# A helical minibinder for sulfopyruvate decarboxylase

The target is the enzyme sulfopyruvate decarboxylase. Its site is a largely hydrophobic surface built from several helices, bordered by a short strand and a loop with exposed backbone groups.

Target sequence: MKGTEAFQELLPLLGDEPVVHANGYICRESFALKDREANFYMIGSMGLASSIGLGVALCKPDRKVIVLDGDGNVLMALGTLAMIAAEAPKNLVHVVIDNEVYESTGSQRTLSNSVSLEQIAKSSGYREAVRVDKKEDIKPAFEKMMNSEGPGFLLIKVEPCFDPKTGRVTHTPEEITERFMKSLRPAAGGN

The 65-residue binder approaches this site with helices 1 and 3.

Starting sequence: MSPEEKIFVQKYEDLFYQMKGAVEPKKDALREALREQLRKLSSGEVTLQQAISRLAVEIVKVFLS

Co-folded model of the target and the binder:
């Protein structure tokens, strides 16, 4: 499937769940398709989205927390998989869009074409780790993980198709953080 | 600082830049988290990746506390 199709299948499944997005094209795709107050868009260093997501999951155990990550970001931070597994956040769903290239750096190839990232996550101690290659398999796999105890690792294999003309996130760093933190506070009424 | 310690400080600065509006009221707690992880990295108690990942978790805990 094309990378954009993965986002088009995945993003409509989101309700109010906080989503931490890896920096780069993943932020831009998600912003263009379904910007929400509960979207946290990483700015700056690669490899930190899953650590931020872990922190959110630990602080908000009654919320499902989604990390929307890239294969390059996971490869930069493989040791973080072991830390996440050791913390055992029951509410973390770690989704990885694997296009086998670094989109943000001119599409240099990643090691994920020769490495099974979902098997690394499973061996690191993730409770569930699955790979999907077809767009029709995204919804059932994602829903199963959302209804299971985490940490869950969902690898979505895609072909590179990012349009470089896709708009950038227009929120300031402060607005991203403020919206996200507000979305994590108990709402008045709490209904 | 060692090359690893410089990378660690840069990752902290990137996170702080994005979250600075929420950070300033709680910067003393963040400084303690920074010092603790930097100390562990310098002593070899943790790897660079462990220090960075733990720091990010602690920053979020401070913001959501």
């Amino acid at each position: 499937m094309k990378g954009t199709e993965a986002f088009q299948e995945l993003l409509p499944l989101l309700g109010d769940e906080p989503v931490v997005h890896a920096n780069g094209y993943i932020c831009r795709e998600s912003f263009a398709l379904k910007d929400r107050e509960a979207n946290f868009y990483m700015i700056g260093s690669m490899g930190l989205a899953s650590s931020i997501g872990l922190g959110v999951a630990l602080c908000k155990p009654d919320r499902k927390v989604i990390v929307l990550d890239g294969d390059g970001n996971v490869l930069m931070a493989l040791g973080t998989l072991a830390m996440i597994a050791a913390e055992a956040p029951k509410n973390l769903v770690h989704v990885v869009i694997d296009n086998e290239v670094y989109e943000s750096t001119g599409s240099q190839r990643t090691l994920s074409n020769s490495v099974s990232l979902e098997q690394i996550a499973k061996s690191s101690g993730y409770r569930e780790a699955v790979r999907v290659d077809k767009k029709e398999d995204i919804k059932p796999a994602f829903e199963k993980m959302m209804n299971s105890e985490g940490p869950g690792f969902l690898l979505i294999k895609v072909e590179p198709c990012f349009d470089p003309k896709t708009g950038r996130v227009t929120h300031t760093p402060e607005e991203i953080t403020e919206r996200f933190m507000k979305s994590l506070r108990p709402a008045a009424g709490g209904n | 600082m060692s090359p690893e310690e410089k990378i660690f400080v840069q990752k902290y600065e990137d996170l702080f830049y994005q979250m600075k509006g929420a950070v300033e009221p709680k910067k003393d707690a963040l400084r303690e988290a920074l010092r603790e992880q930097l100390r562990k990295l310098s002593s070899g108690e943790v790897t660079l990746q462990q220090a960075i990942s733990r720091l990010a978790v602690e920053i979020v805990k401070v913001f959501l506390s």

All the complexes described here are computed models, and the outcomes are predictions rather than measurements. Each candidate is made from, and compared with, the best design so far, called the parent.

## The loop edge and the helical face

Q18D changes a helix 1 glutamine that hydrogen bonds to the backbone of target Y41 and I43 and touches target F40 and P173. The candidate is predicted to bind far more weakly. The aspartate bonds instead to target I43, G44 and S45, giving up the strand and the proline. Those bonds may not repay the cost of partly burying a charge.

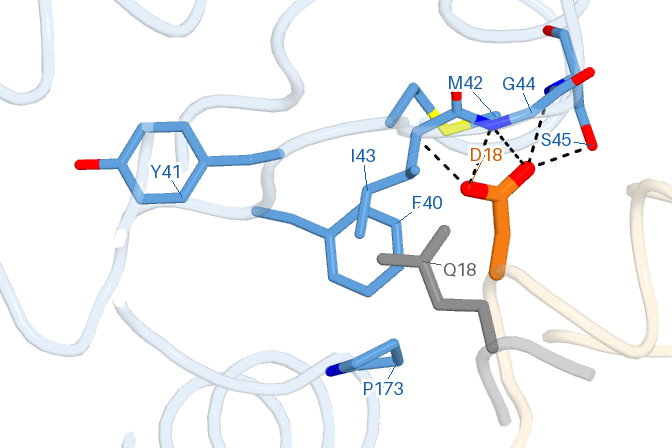
Q18D beside target F40, Y41, I43 and S45, with the old side chain gray, the new one orange and target residues blue. Only one of the repeated predictions is pictured each time, with dashes for its possible hydrogen bonds; the text follows the consensus of the predictions, so the two can differ.

V57L/K61I alters two helix 3 residues that rest on target L54 and C59, respectively. It scores below the parent. Both contacts persist and the leucine also reaches target M83, but binder S53 loses its hydrogen bond to target S51. The new shapes may disturb how the helix sits.

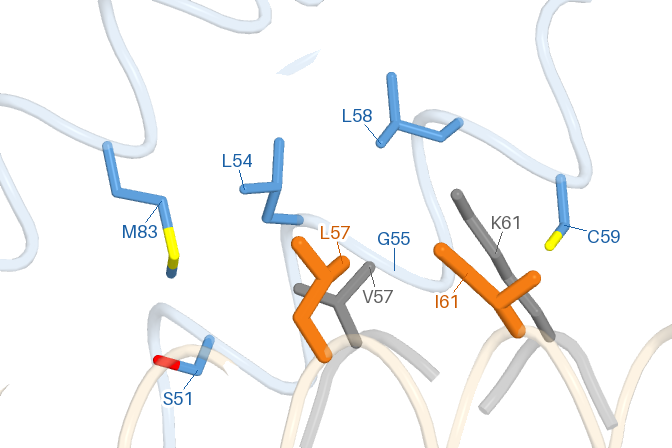
V57L/K61I with target L54, C59 and M83.

K20A/P25K/F63L replaces a lysine salt-bridged to target E174, a loop proline with no stable target contact, and a phenylalanine lying against target M181. The combination is predicted to be harmful. Leucine still meets the methionine, while neither A20 nor K25 engages the target. The lost bridge, the missing ring or a looser loop could each contribute.

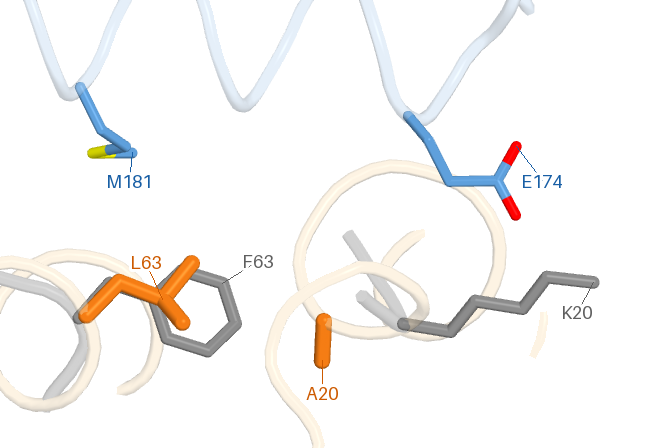
F63L and K20A with target M181 and E174.

Q18I/K61M exchanges the glutamine that bonds to the target backbone and the lysine beside target C59. This is expected to be a much weaker binder. Methionine keeps the cysteine contact, and isoleucine touches target F40 but cannot make side-chain hydrogen bonds. Leaving polar backbone against a hydrophobic group is the likelier problem, though neither substitution is tested alone.

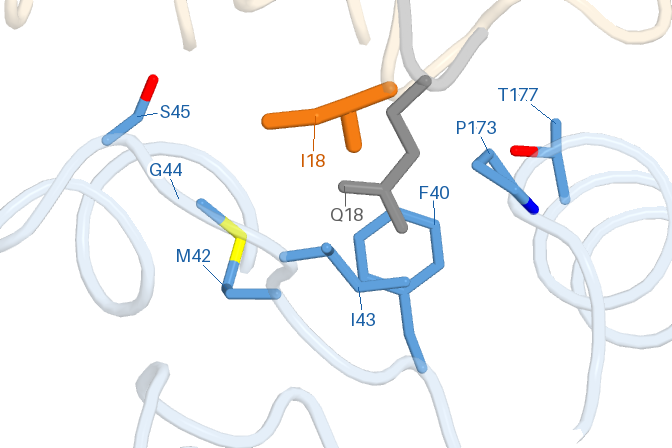
Q18I among target F40, I43, P173 and T177.

## Around the start of helix 3

S2T/R54M changes a serine with no lasting target contact and an arginine paired with target E87. It is predicted to be harmless but no improvement, so the parent stays. The threonine remains unengaged, and the methionine settles against target M83, perhaps making up for the lost salt bridge.

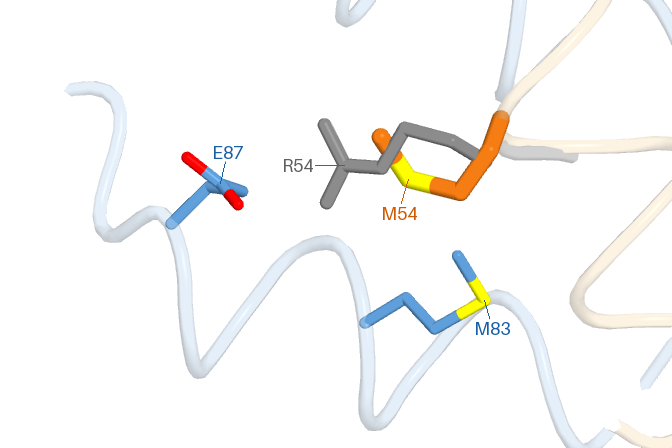
R54M with target M83 and E87.

K20A/I52D removes the lysine paired with target E174 and the binder isoleucine that leans on target L48. The candidate is predicted to bind more tightly and becomes the parent. A20 has no persistent partner, whereas D52 hydrogen bonds to target S51 and touches target M83. Binder Y12 now covers target L48, and binder L15 meets target F40. The new polar contact plausibly favors a better seating of both helices.

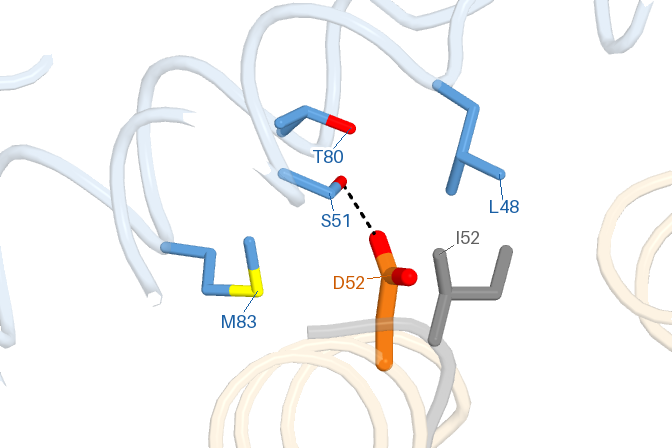
I52D near target L48, S51 and M83, with the old binder laid onto the new pose.

D52I/S53A replaces that aspartate along with the neighboring serine, which now touches target M83 and hydrogen bonds to target E87. It scores far below the parent. The isoleucine returns to target L48, binder Y12 lets go of it, and the alanine keeps only the methionine contact. Losing adjacent hydrogen bonds probably adds to the cost.

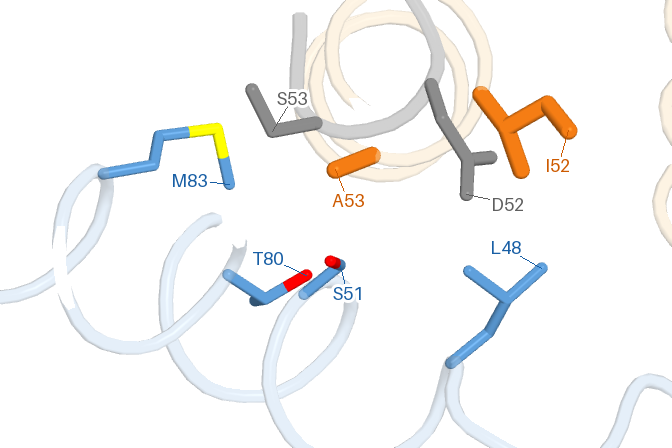
S53A and D52I near target L48, S51 and M83, with the old binder superposed on the new pose.

## Helix 1 and the end of helix 3

Q18H puts histidine in place of the glutamine bonded to the backbone of target Y41 and I43. It scores about level with the parent and is not kept. Histidine lies against target G44 without those bonds, so they appear dispensable in this parent. What it shares with glutamine, unlike aspartate or isoleucine, is being polar and largely uncharged.

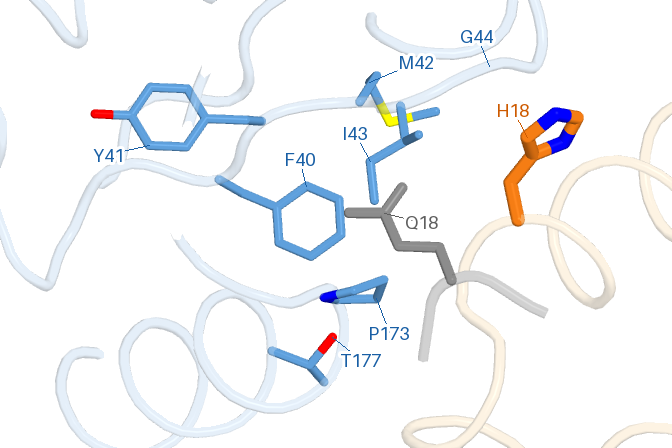
Q18H beside target Y41, I43 and G44.

L64R changes a leucine nestled against target K60 and L184. The substitution is predicted to be very harmful. Arginine trades both for target C59, and binder A22 loses touch with target T177 and E178. A positive charge probably suits this spot poorly, given its hydrophobic surface and the nearby target K60 and R185.

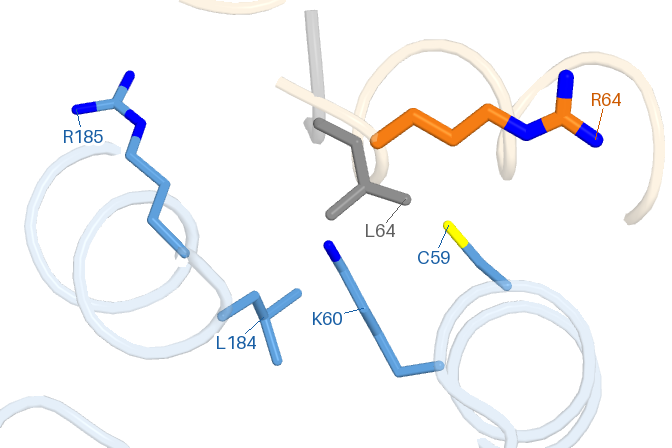
L64R with target C59, K60, L184 and R185.

K11R/L64P replaces the same leucine and a lysine that touches target L48 and bonds through its backbone to target S45. Binding is predicted to be far weaker. The arginine adds a hydrogen bond to the backbone of target M46, but the proline moves onto target M181 and R185, and binder F63 and S65 lose their backbone bonds to the latter. Proline likely distorts the helix end.

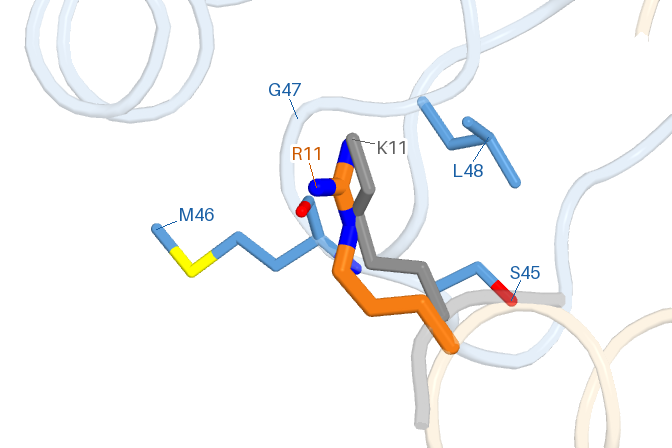
K11R beside target S45, M46 and L48.

D52I/F63L exchanges the aspartate bonded to target S51 and the phenylalanine that now lies against target F180, M181 and L184. The candidate scores below the parent. The pose shifts, the isoleucine turns to target L48, and the leucine retains only target M181. Both the lost hydrogen bond and the reduced packing may matter.

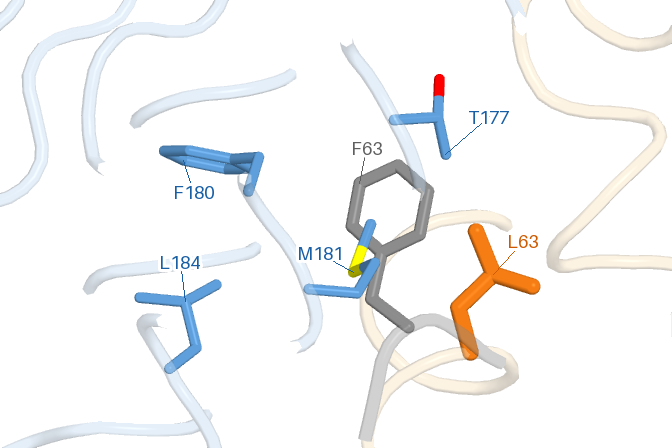
F63L with target F180, M181 and L184.

Y12I/D52Y/F63W alters those two positions and the tyrosine covering target L48. It is expected to be a much weaker binder. In a shifted pose, I12 loses hold of the target, Y52 meets target L48 instead of S51, and W63 spreads across target F40, T177, F180 and M181. Since the tryptophan is well packed, the other two substitutions look more suspect.

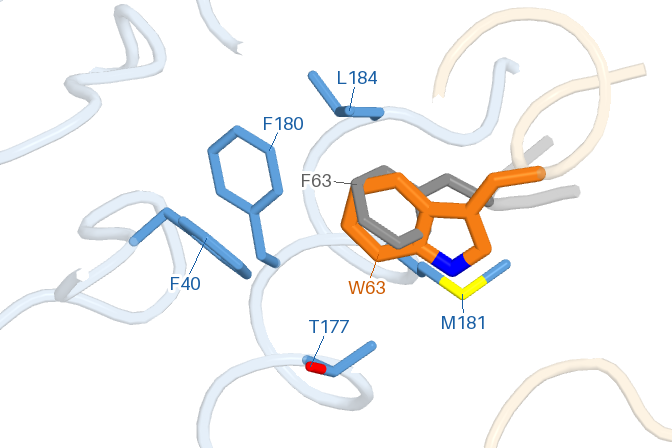
F63W among target F40, T177, F180 and M181.

## Along helix 3 and across to helix 1

E58D shortens a helix 3 glutamate that makes no sustained contact with the target. The substitution is predicted to be helpful and is carried forward. The aspartate makes none either, so the contacts do not explain the gain.

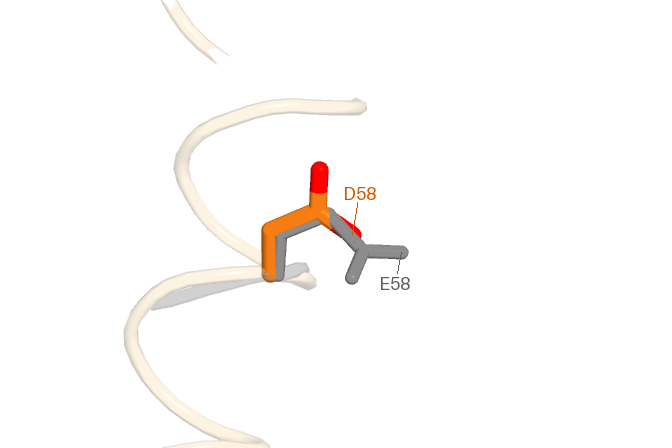
E58D, with no target residue near enough to draw.

K11A/D14E/F63W changes the lysine against target S45 and L48, an aspartate that only grazes target S45, and the phenylalanine on target T177, F180, M181 and L184. The candidate scores above the parent and replaces it. Alanine preserves the lysine's contacts, glutamate hydrogen bonds to the backbone of target S45, and tryptophan spans from target F180 and M181 to target F40 and I52. Longer reach at position 14 and fuller packing at 63 could both help, but their effects cannot be separated.

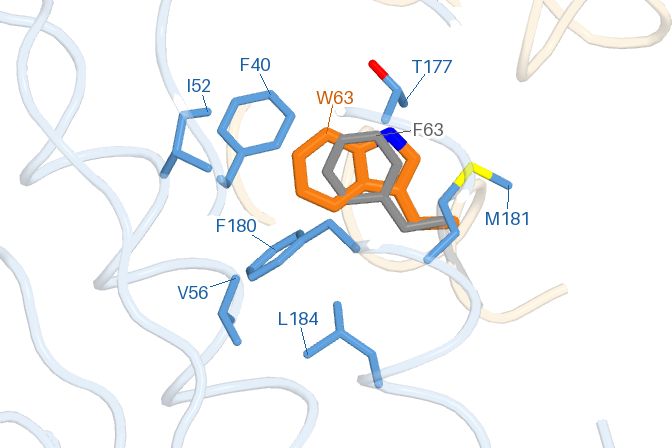
F63W among target F40, I52, F180 and M181.

E14D/M19F/A20K alters the glutamate bonded to target S45, a methionine touching target T177, and an unengaged alanine. Together they are predicted to be harmless, with no gain, and the parent is retained. F19 adds contacts with target F40 and I52, and K20 restores the salt bridge to target E174. However, the pose shifts, D14 only brushes the loop, and binder A11 leaves target S45 and L48. The gains and losses may cancel.

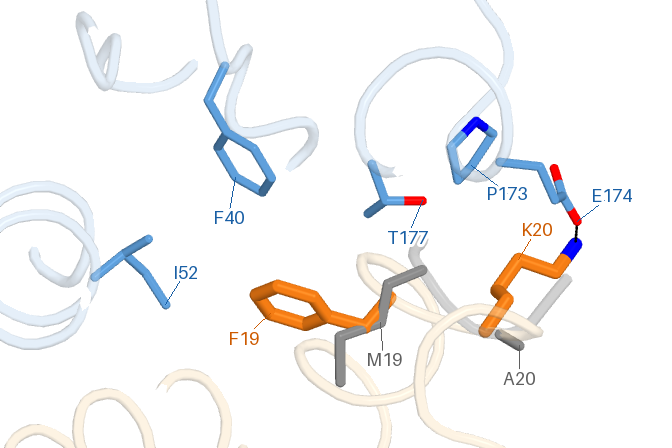
M19F and A20K with target F40, I52, E174 and T177.

D52V replaces the aspartate that bonds to target S51 and touches target M83. The candidate is predicted to bind more weakly. Valine turns to target L48, the pose shifts, and binder A11 loses its contacts. This single substitution supports the idea that the aspartate itself helps set a favorable pose.

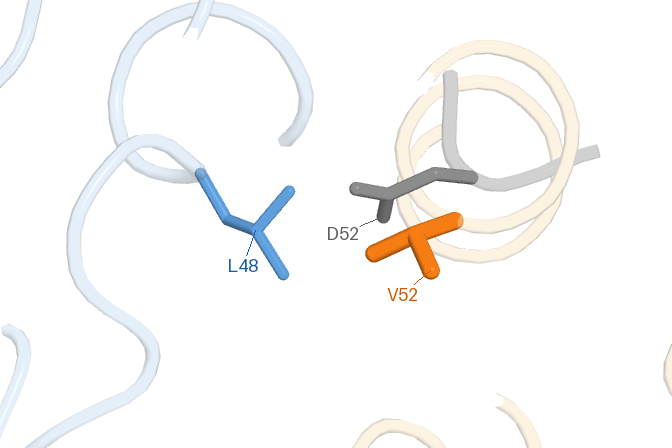
D52V beside target L48, with the old binder overlaid on the new pose.

## The whole interface

The best design carries K11A/D14E/K20A/I52D/E58D/F63W. It is predicted to bind far more tightly than the start, and its interface is modelled with confidence.

Final sequence: MSPEEKIFVQAYEELFYQMAGAVEPKKDALREALREQLRKLSSGEVTLQQADSRLAVDIVKVWLS

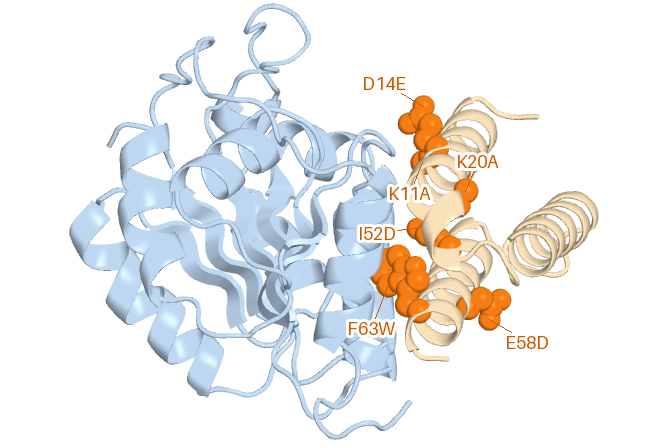
The final complex, with the target pale blue, the binder pale orange and side chains that differ from the start as orange spheres.

The predictions favor a hydrophobic binder face with a few well-placed polar groups. On helix 3, they prefer aspartate at position 52, bonded to target S51, over the hydrophobic residues tried there. They favor a large aromatic at 63 against target F180 and M181, and leucine at 64 against target L184, with the neighboring binder backbone free to bond to target R185. Candidates with leucine at 63, or arginine or proline at 64, all score lower, although only the arginine is tested alone. Aspartate is also preferred to glutamate at 58, for no evident reason.

On helix 1, Y12 and L15 cover target L48 in the best model, alanine suffices at 11, and glutamate at 14 reaches the target loop. Position 18 is best served by glutamine or histidine, and the predictions argue against aspartate and probably isoleucine there. The salt bridges to target E87 and E174 appear optional.